The target was a bacterial thioesterase domain-containing protein.

Target sequence: MNGRVAAPKSTRHLQELERILRGEAPPPPIAKLLGLLLTSVETGRVVVELDASARHANPMGTLHGGVICDLADLAMGASMATTLEDEESFTTLDLTTKFLKPIWNARLRATGRVVKRTRTLGLIECDVEDEKGSLVAKVFSSCMVLRGDEARGR

Starting minibinder: YDFDYNLDVLEQLINLLEDMLKDPDFNPEIAREYVKVIKANIEVLQRKFGEMTEAQKRAFRRIKAKGERVVKKGERLIVEAERRSGN

In silico complex, binder last:
């Protein structure tokens, strides 16, 4: 089983994610605000964790679906980023979430995985699970790869 | 560099690994990634130790001590789990 994971390419995208993972660079502000933790980075697969507990949120009823979407979007976007060459960027075209159970207090793990990457498109899935491995949400996204002037500054 | 944030993140990572190891069916590949991430975060914070306040140094020593215990346990349990699945 070891050696089946592609060796990480030393791209600017992968390097920045690795610096975030080890606490050397700050995460995106939204991740810091919501308490989203990057816990694993590989080419095509990124894991983000969230402790959805009373310590992080006021008791407002169930955890809002928007927080779950933010968690999944970060994992999916980061997983897409790991497939980019230095000169490439991407933009999300869609994100479709199926919520499968309500959450009040749970540790959530979002596994973003690039299912298919073509020259111009990425198809990404994300499973959001609780600490027992039960599926809380299933998320799908497509992304467009940007090059040249459209990728500049991204 | 936000020391309080990164100390909190390190503590959260340690707690996540500790909780994962309580499940006898934990995924050893995932646990191994957590071990790597915890060690890397300790290393970065250790290099910056001299820049910490005294309160931050006390917190780091406490968190690091727990992290080292949880990592040592995790490394043992990971090896055992891999041997049990070993074909």
């Amino acid at each position: 089983m070891n050696g089946r994971v592609a060796a990480p390419k030393s791209t600017r995208h992968l390097q920045e994610l690795e610096r975030i993972l080890r606490g050397e660079a700050p995460p995106p502000p939204i991740a810091k605000l919501l308490g989203l933790l990057l816990t694993s980075v590989e080419t095509g697969r990124v894991v983000v964790e969230l402790d959805a507990s009373a310590r992080h949120a006021n008791p407002m009823g169930t955890l809002h679906g928007g927080v779950i979407c933010d968690l999944a979007d970060l994992a999916m976007g980061a997983s897409m980023a790991t497939t980019l060459e230095d000169e490439e960027s991407f933009t999300t075209l869609d994100l479709t979430t199926k919520f499968l159970k309500p959450i009040w207090n749970a540790r959530l793990r979002a596994t973003g995985r690039v299912v298919k990457r073509t020259r111009t498109l990425g198809l990404i899935e994300c499973d959001v699970e609780d600490e027992k491995g039960s599926l809380v949400a299933k998320v799908f996204s497509s992304c467009m790869v940007l090059r040249g002037d459209e990728a500049r500054g991204r | 560099y936000d020391f309080d944030y990164n100390l909190d993140v390190l503590e959260q990572l340690i707690n996540l690994l500790e909780d994962m190891l309580k499940d006898p069916d934990f995924n050893p590949e995932i646990a191994r990634e957590y071990v790597k991430v915890i060690k890397a975060n300790i290393e970065v914070l250790q290099r910056k130790f001299g820049e910490m306040t005294e309160a931050q140094k006390r917190a780091f020593r406490r968190i690091k001590a727990k992290g080292e215990r949880v990592v040592k346990k995790g490394e043992r349990l990971i090896v055992e789990a891999e041997r049990r699945s070993g074909n």

All structures and binding changes described here came from a computational model's assessment of predicted interfaces, and none were measured.

The first step was D2G, in the binder's N-terminal loop, where Asp2 formed a salt bridge with the target's Lys32. The swap was predicted to diminish binding sharply. The variant could not be placed on the target with confidence. Glycine has no charge to offer the lysine and makes the backbone more flexible, and either could have loosened this end of the binder.

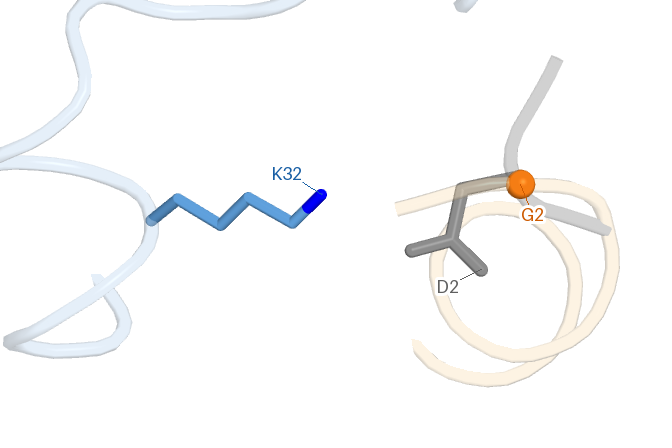
Close-up of D2G laid onto the parent's pose near Lys32, with the old side chain in gray, the new residue in orange and the target's residues in blue. Here and below, any dashes link polar atoms that lie close in one sampled model; the text follows the consensus of the predictions, so the two can differ.

Y34V replaced a tyrosine in the binder's helix 2 that hydrogen-bonded to Glu49, on a target strand. Predicted binding fell steeply, and no reliable bound arrangement emerged. Valine is short and lacks a hydroxyl, so it probably could neither reach the glutamate nor fill the space left by the ring.

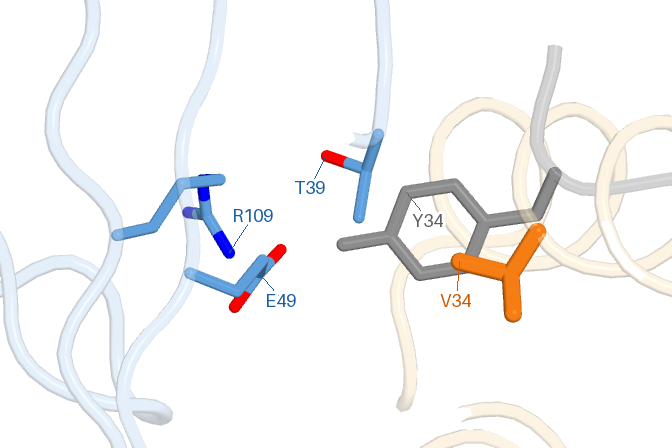
Y34V, shown with the target's Thr39, Glu49 and Arg109.

Next came Y5M in helix 1, where Tyr5 rested against the target's Pro27 and Lys32. This was predicted to diminish binding greatly, leaving the binder's position uncertain. Methionine is hydrophobic, but its flexible chain may be a poor substitute for a flat ring lying against a proline and the carbon stem of a lysine.

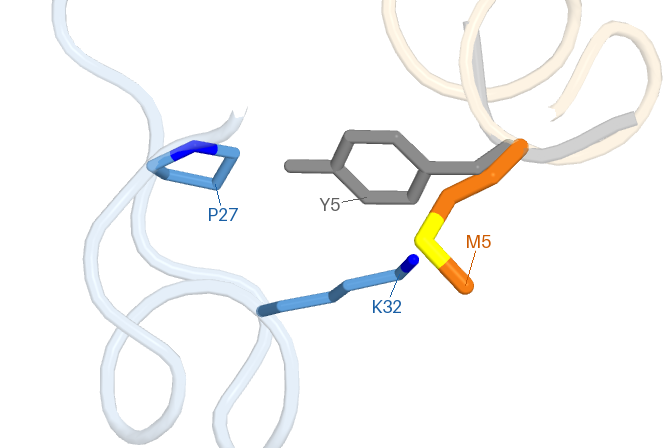
Y5M laid onto the parent's pose, beside the target's Pro27 and Lys32.

L13T altered a helix 1 leucine that only grazed the target's Thr39. A large loss of binding was predicted, with no dependable pose. So light a contact did not explain the result. Threonine is smaller, more polar and branched at its beta carbon, and may have disturbed the helix or its fit against the rest of the binder.

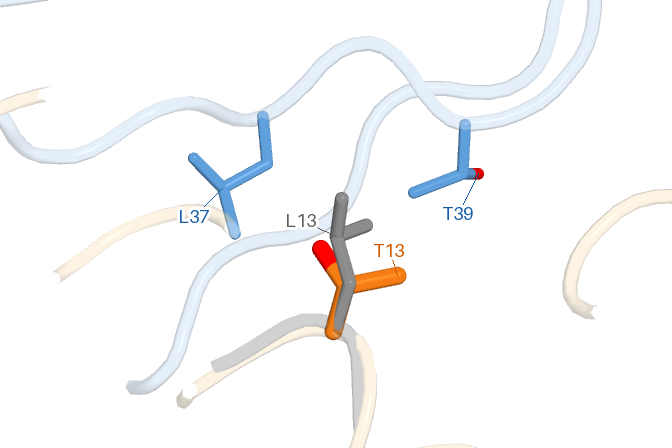
L13T superimposed on the parent's pose, with the target's Leu37 and Thr39.

Farther along helix 1, D19E lengthened an aspartate that formed a salt bridge with the target's Arg107. Predicted binding was essentially unchanged, and the starting design remained the parent. Glu19 made only faint contact with the arginine, which suggested that this particular salt bridge contributed little.

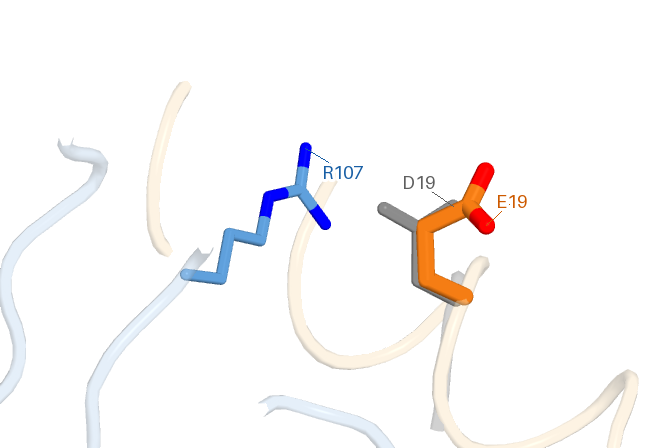
D19E next to the target's Arg107.

E33Q changed a helix 2 glutamate that brushed the target's Thr39 and Ser40. The swap was predicted to boost binding, and this variant became the parent. Gln33 settled more closely against Ser40. An amide keeps the glutamate's shape without its charge, so the gain may have come from removing a negative group near the target's Glu42.

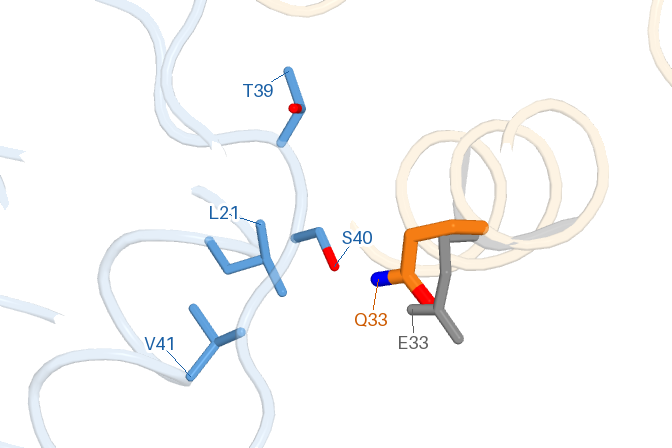
E33Q among the target's Leu21, Thr39, Ser40 and Val41.

With Gln33 in place, Y5I returned to the binder tyrosine lying on the target's Pro27 and Lys32. The model predicted severely diminished binding and found no convincing placement. Neither isoleucine nor methionine had stood in for tyrosine, so hydrophobicity alone seemed insufficient, and the broad ring or its hydroxyl probably mattered.

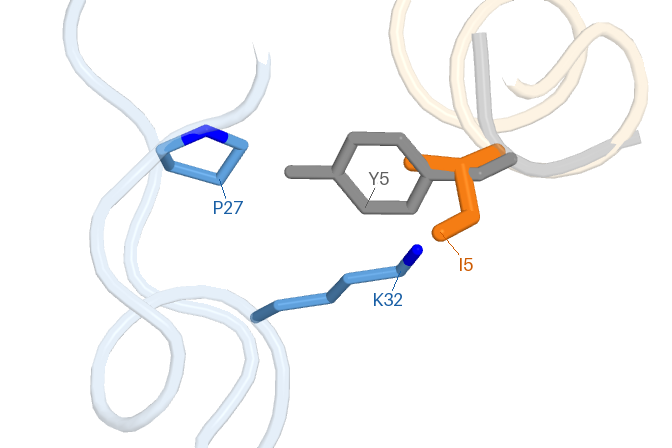
Y5I laid onto the parent's pose, near the target's Pro27 and Lys32.

L16E put an acid in helix 1, where Leu16 leaned on the target's Glu49 and Arg107. Binding was predicted to drop heavily, and the complex had no trustworthy pose. Although a glutamate might pair with Arg107, it would also sit close to Glu49, and repulsion between the acids was a likely cause.

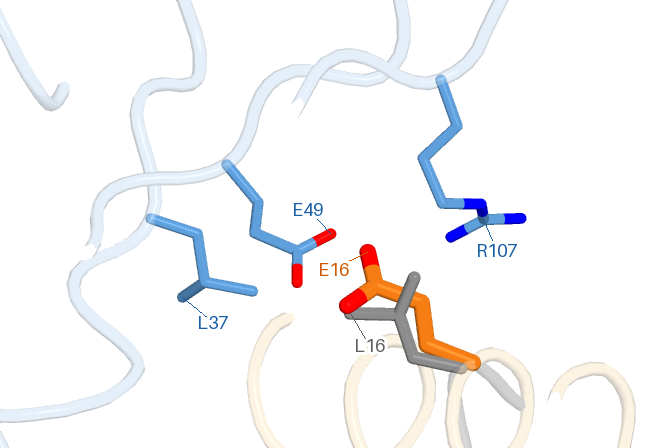
L16E overlaid on the parent's pose, with the target's Leu37, Glu49 and Arg107.

Q33K gave a positive charge to the binder position that sat against the target's Ser40. It made no real difference to predicted binding and was not kept. Lys33 formed a salt bridge with the target's Glu42 but also approached its Arg45, so attraction and repulsion may have roughly cancelled.

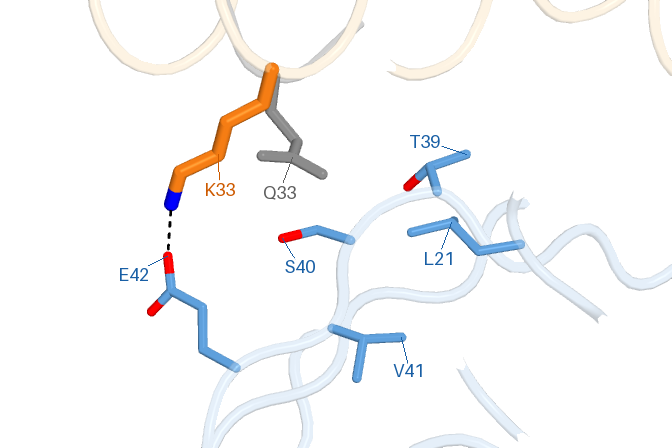
Q33K with the target's Leu21, Thr39, Ser40, Val41 and Glu42.

In helix 2, N41R replaced an asparagine that hydrogen-bonded to the backbone of the target's Leu21 and lay against Arg22. Predicted binding held about level, so the parent stayed. Arg41 bonded to the backbone of both Ile20 and Leu21 and still touched Arg22, apparently taking over the asparagine's role as a hydrogen-bond donor. Elsewhere, the binder's Ile30 gained contact with Arg109, its Tyr34 shifted from Thr39 toward Glu49, and its Leu16 lost touch with Glu49.

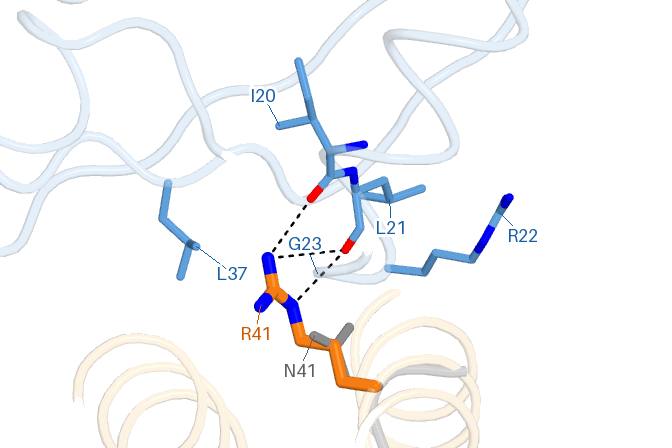
N41R alongside the target's Ile20, Leu21, Arg22 and Gly23.

L13I exchanged the binder's Leu13, which in this parent nestled against the target's Leu37, for its isomer. The step was predicted to diminish binding. Ile13 kept no consistent contact with the target. Like threonine, isoleucine branches close to the backbone, so the position seemed to need leucine's shape as well as its hydrophobicity.

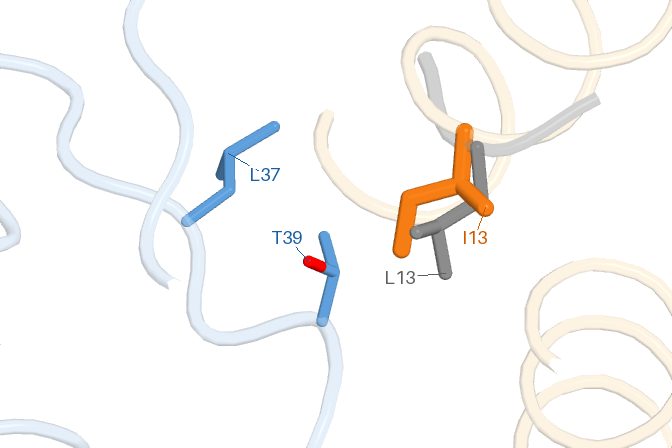
L13I near the target's Leu37 and Thr39.

One helical turn away, V9A trimmed a binder valine that also met the target's Leu37. Predicted binding declined. Ala9 only skimmed the leucine, and the binder's Val44 lost its contact with Arg22. A lone methyl group was probably too small to cover this hydrophobic spot, and the binder may have shifted as a result.

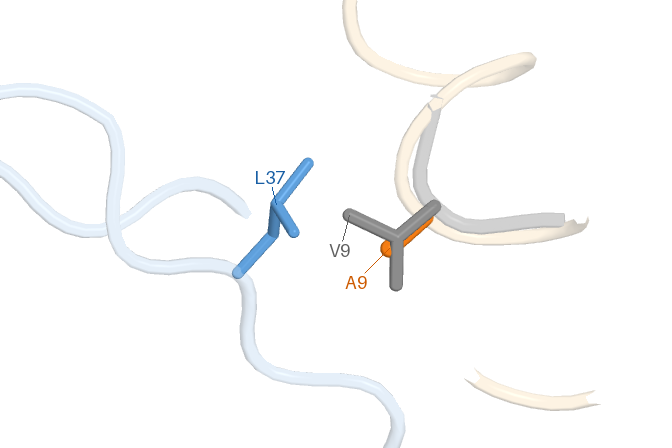
V9A facing the target's Leu37.

N41V revisited the binder asparagine that bonded to the target's Leu21 backbone and touched Arg22. Here the prediction was for greatly diminished binding, without a credible pose. Unlike asparagine and arginine, valine has no side-chain hydrogen-bond donor, which pointed to the backbone bond as the important feature of this position.

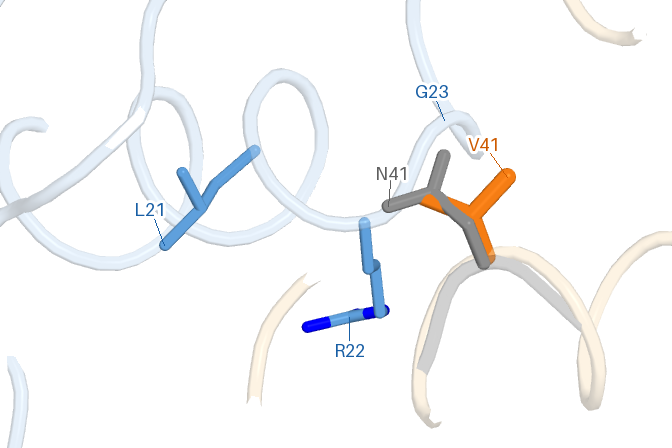
N41V laid onto the parent's pose, with the target's Leu21, Arg22 and Gly23.

N6V swapped an asparagine early in helix 1 that made only glancing contact with the target's Gly23. Predicted binding dropped sharply, and the binder's placement became unreliable. The contacts gave little explanation. Valine may have crowded the target's loop or unsettled the start of the helix.

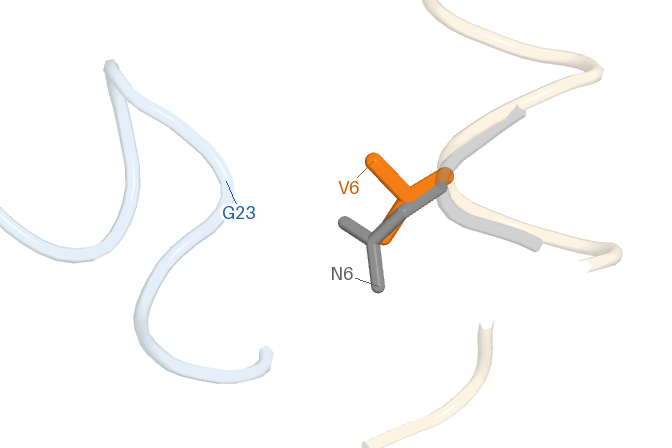
N6V superimposed on the parent's pose, beside the target's Gly23.

L16D introduced a short acid in place of the binder leucine that lay on the target's Glu49 and Arg107. It was predicted to diminish binding by a wide margin. Asp16 touched Arg107 and formed a salt bridge with it, but also sat near the like-charged Glu49. The binder's Ile30 picked up Arg109, and its Tyr34 moved from Thr39 toward Glu49. As with glutamate, the cost of an acid beside Glu49 appeared to outweigh any pairing with the arginine.

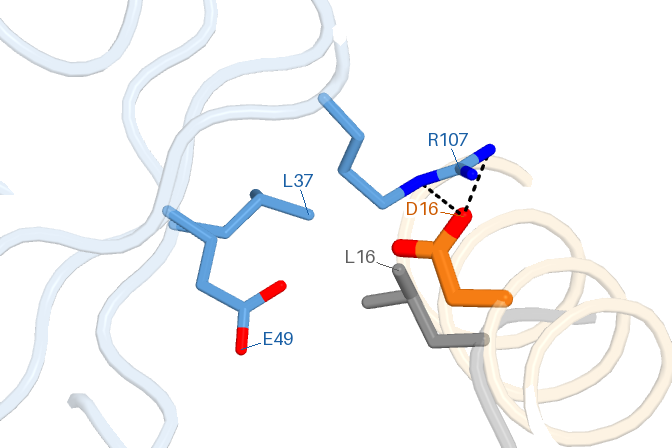
L16D with the target's Leu37, Glu49 and Arg107.

Q33A cut back the binder glutamine that rested on the target's Ser40. The predicted effect on binding was negligible, and Gln33 was retained. Ala33 just reached Thr39, while the binder's Ile30 gained contact with Arg109, Leu13 lost Leu37 and Leu16 lost Glu49. Since alanine, lysine and glutamine fared alike, the earlier boost probably came from losing the acid more than from any contact made by glutamine.

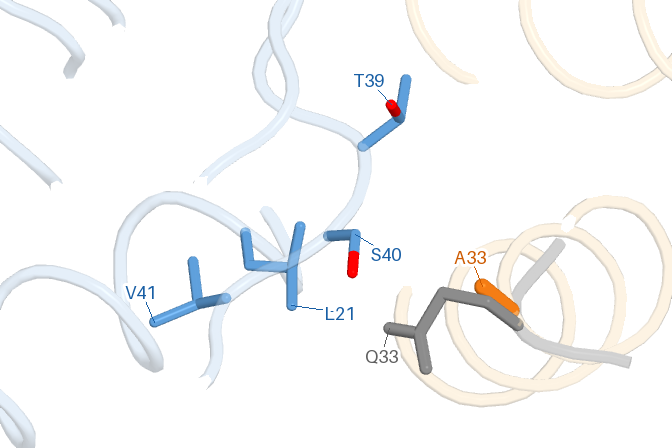
Q33A among the target's Leu21, Thr39, Ser40 and Val41.

L16R placed a long, basic side chain where the binder's Leu16 contacted the target's Glu49 and Arg107. The swap was predicted to boost binding strongly, and the variant became the parent, carrying Gln33 with it. Arg16 formed salt bridges with both Glu49 and Asp51 and still lay against Arg107, despite their shared charge. The binder's Tyr34 again traded contact with Thr39 for closer contact with Glu49. Together with the results for glutamate and aspartate, this suggested that the target's acids governed the charge preference at this site.

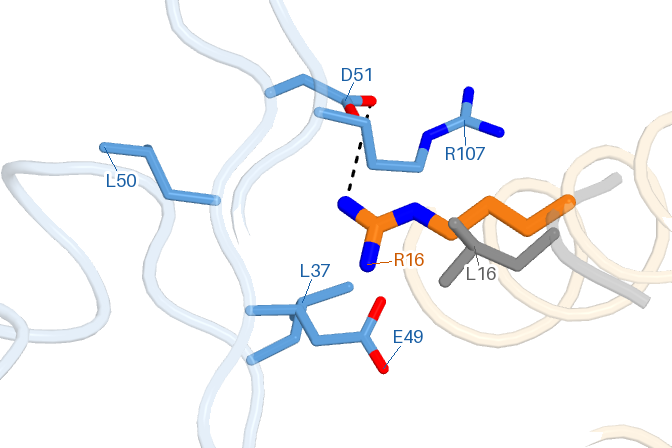
L16R with the target's Glu49, Leu50, Asp51 and Arg107.

Q12G removed a helix 1 side chain that lay against the target's Leu37. Binding was predicted to diminish, and the swap was dropped. Gly12 had no lasting contact with the target. The glutamine's carbon stem had probably helped cover Leu37, and glycine also tends to destabilize a helix.

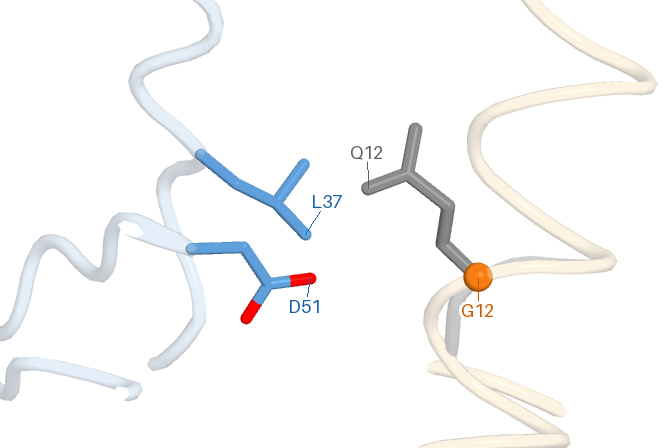
Q12G near the target's Leu37 and Asp51.

The best design overall was L16R/E33Q, which had a confidently modelled interface and was predicted to bind far better than the starting minibinder.

Final sequence: YDFDYNLDVLEQLINRLEDMLKDPDFNPEIARQYVKVIKANIEVLQRKFGEMTEAQKRAFRRIKAKGERVVKKGERLIVEAERRSGN

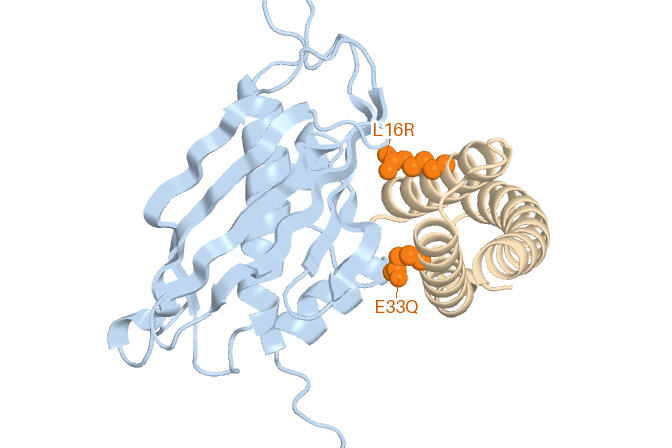
The whole final complex, with the target in pale blue, the binder in pale orange and the side chains changed by L16R/E33Q as orange spheres.

Taken together, the predictions favored a long, positive side chain at binder position 16, reaching the target's Glu49 and Asp51, and a hydrogen-bonding tyrosine at position 34, also facing Glu49. At the binder's N-terminus they favored Asp2 against the target's Lys32 and the Tyr5 ring against Pro27 and Lys32. The target's Leu37 was best served by the binder's Val9, Gln12 and Leu13, whose size and shape appeared to matter. Binder position 41 called for a donor to the target's Leu21 backbone, either asparagine or arginine. There was more freedom at position 33, where glutamine, lysine and alanine were comparable, and at position 19, which accepted either acid.

The predictions argued against acids at binder positions 16 and 33, replacing Tyr5 or Tyr34 with the nonaromatic residues tried, and shrinking Asp2, Val9 or Gln12. They also disfavored beta-branched residues at positions 6, 13 and 41, even where the original side chain made little contact with the target.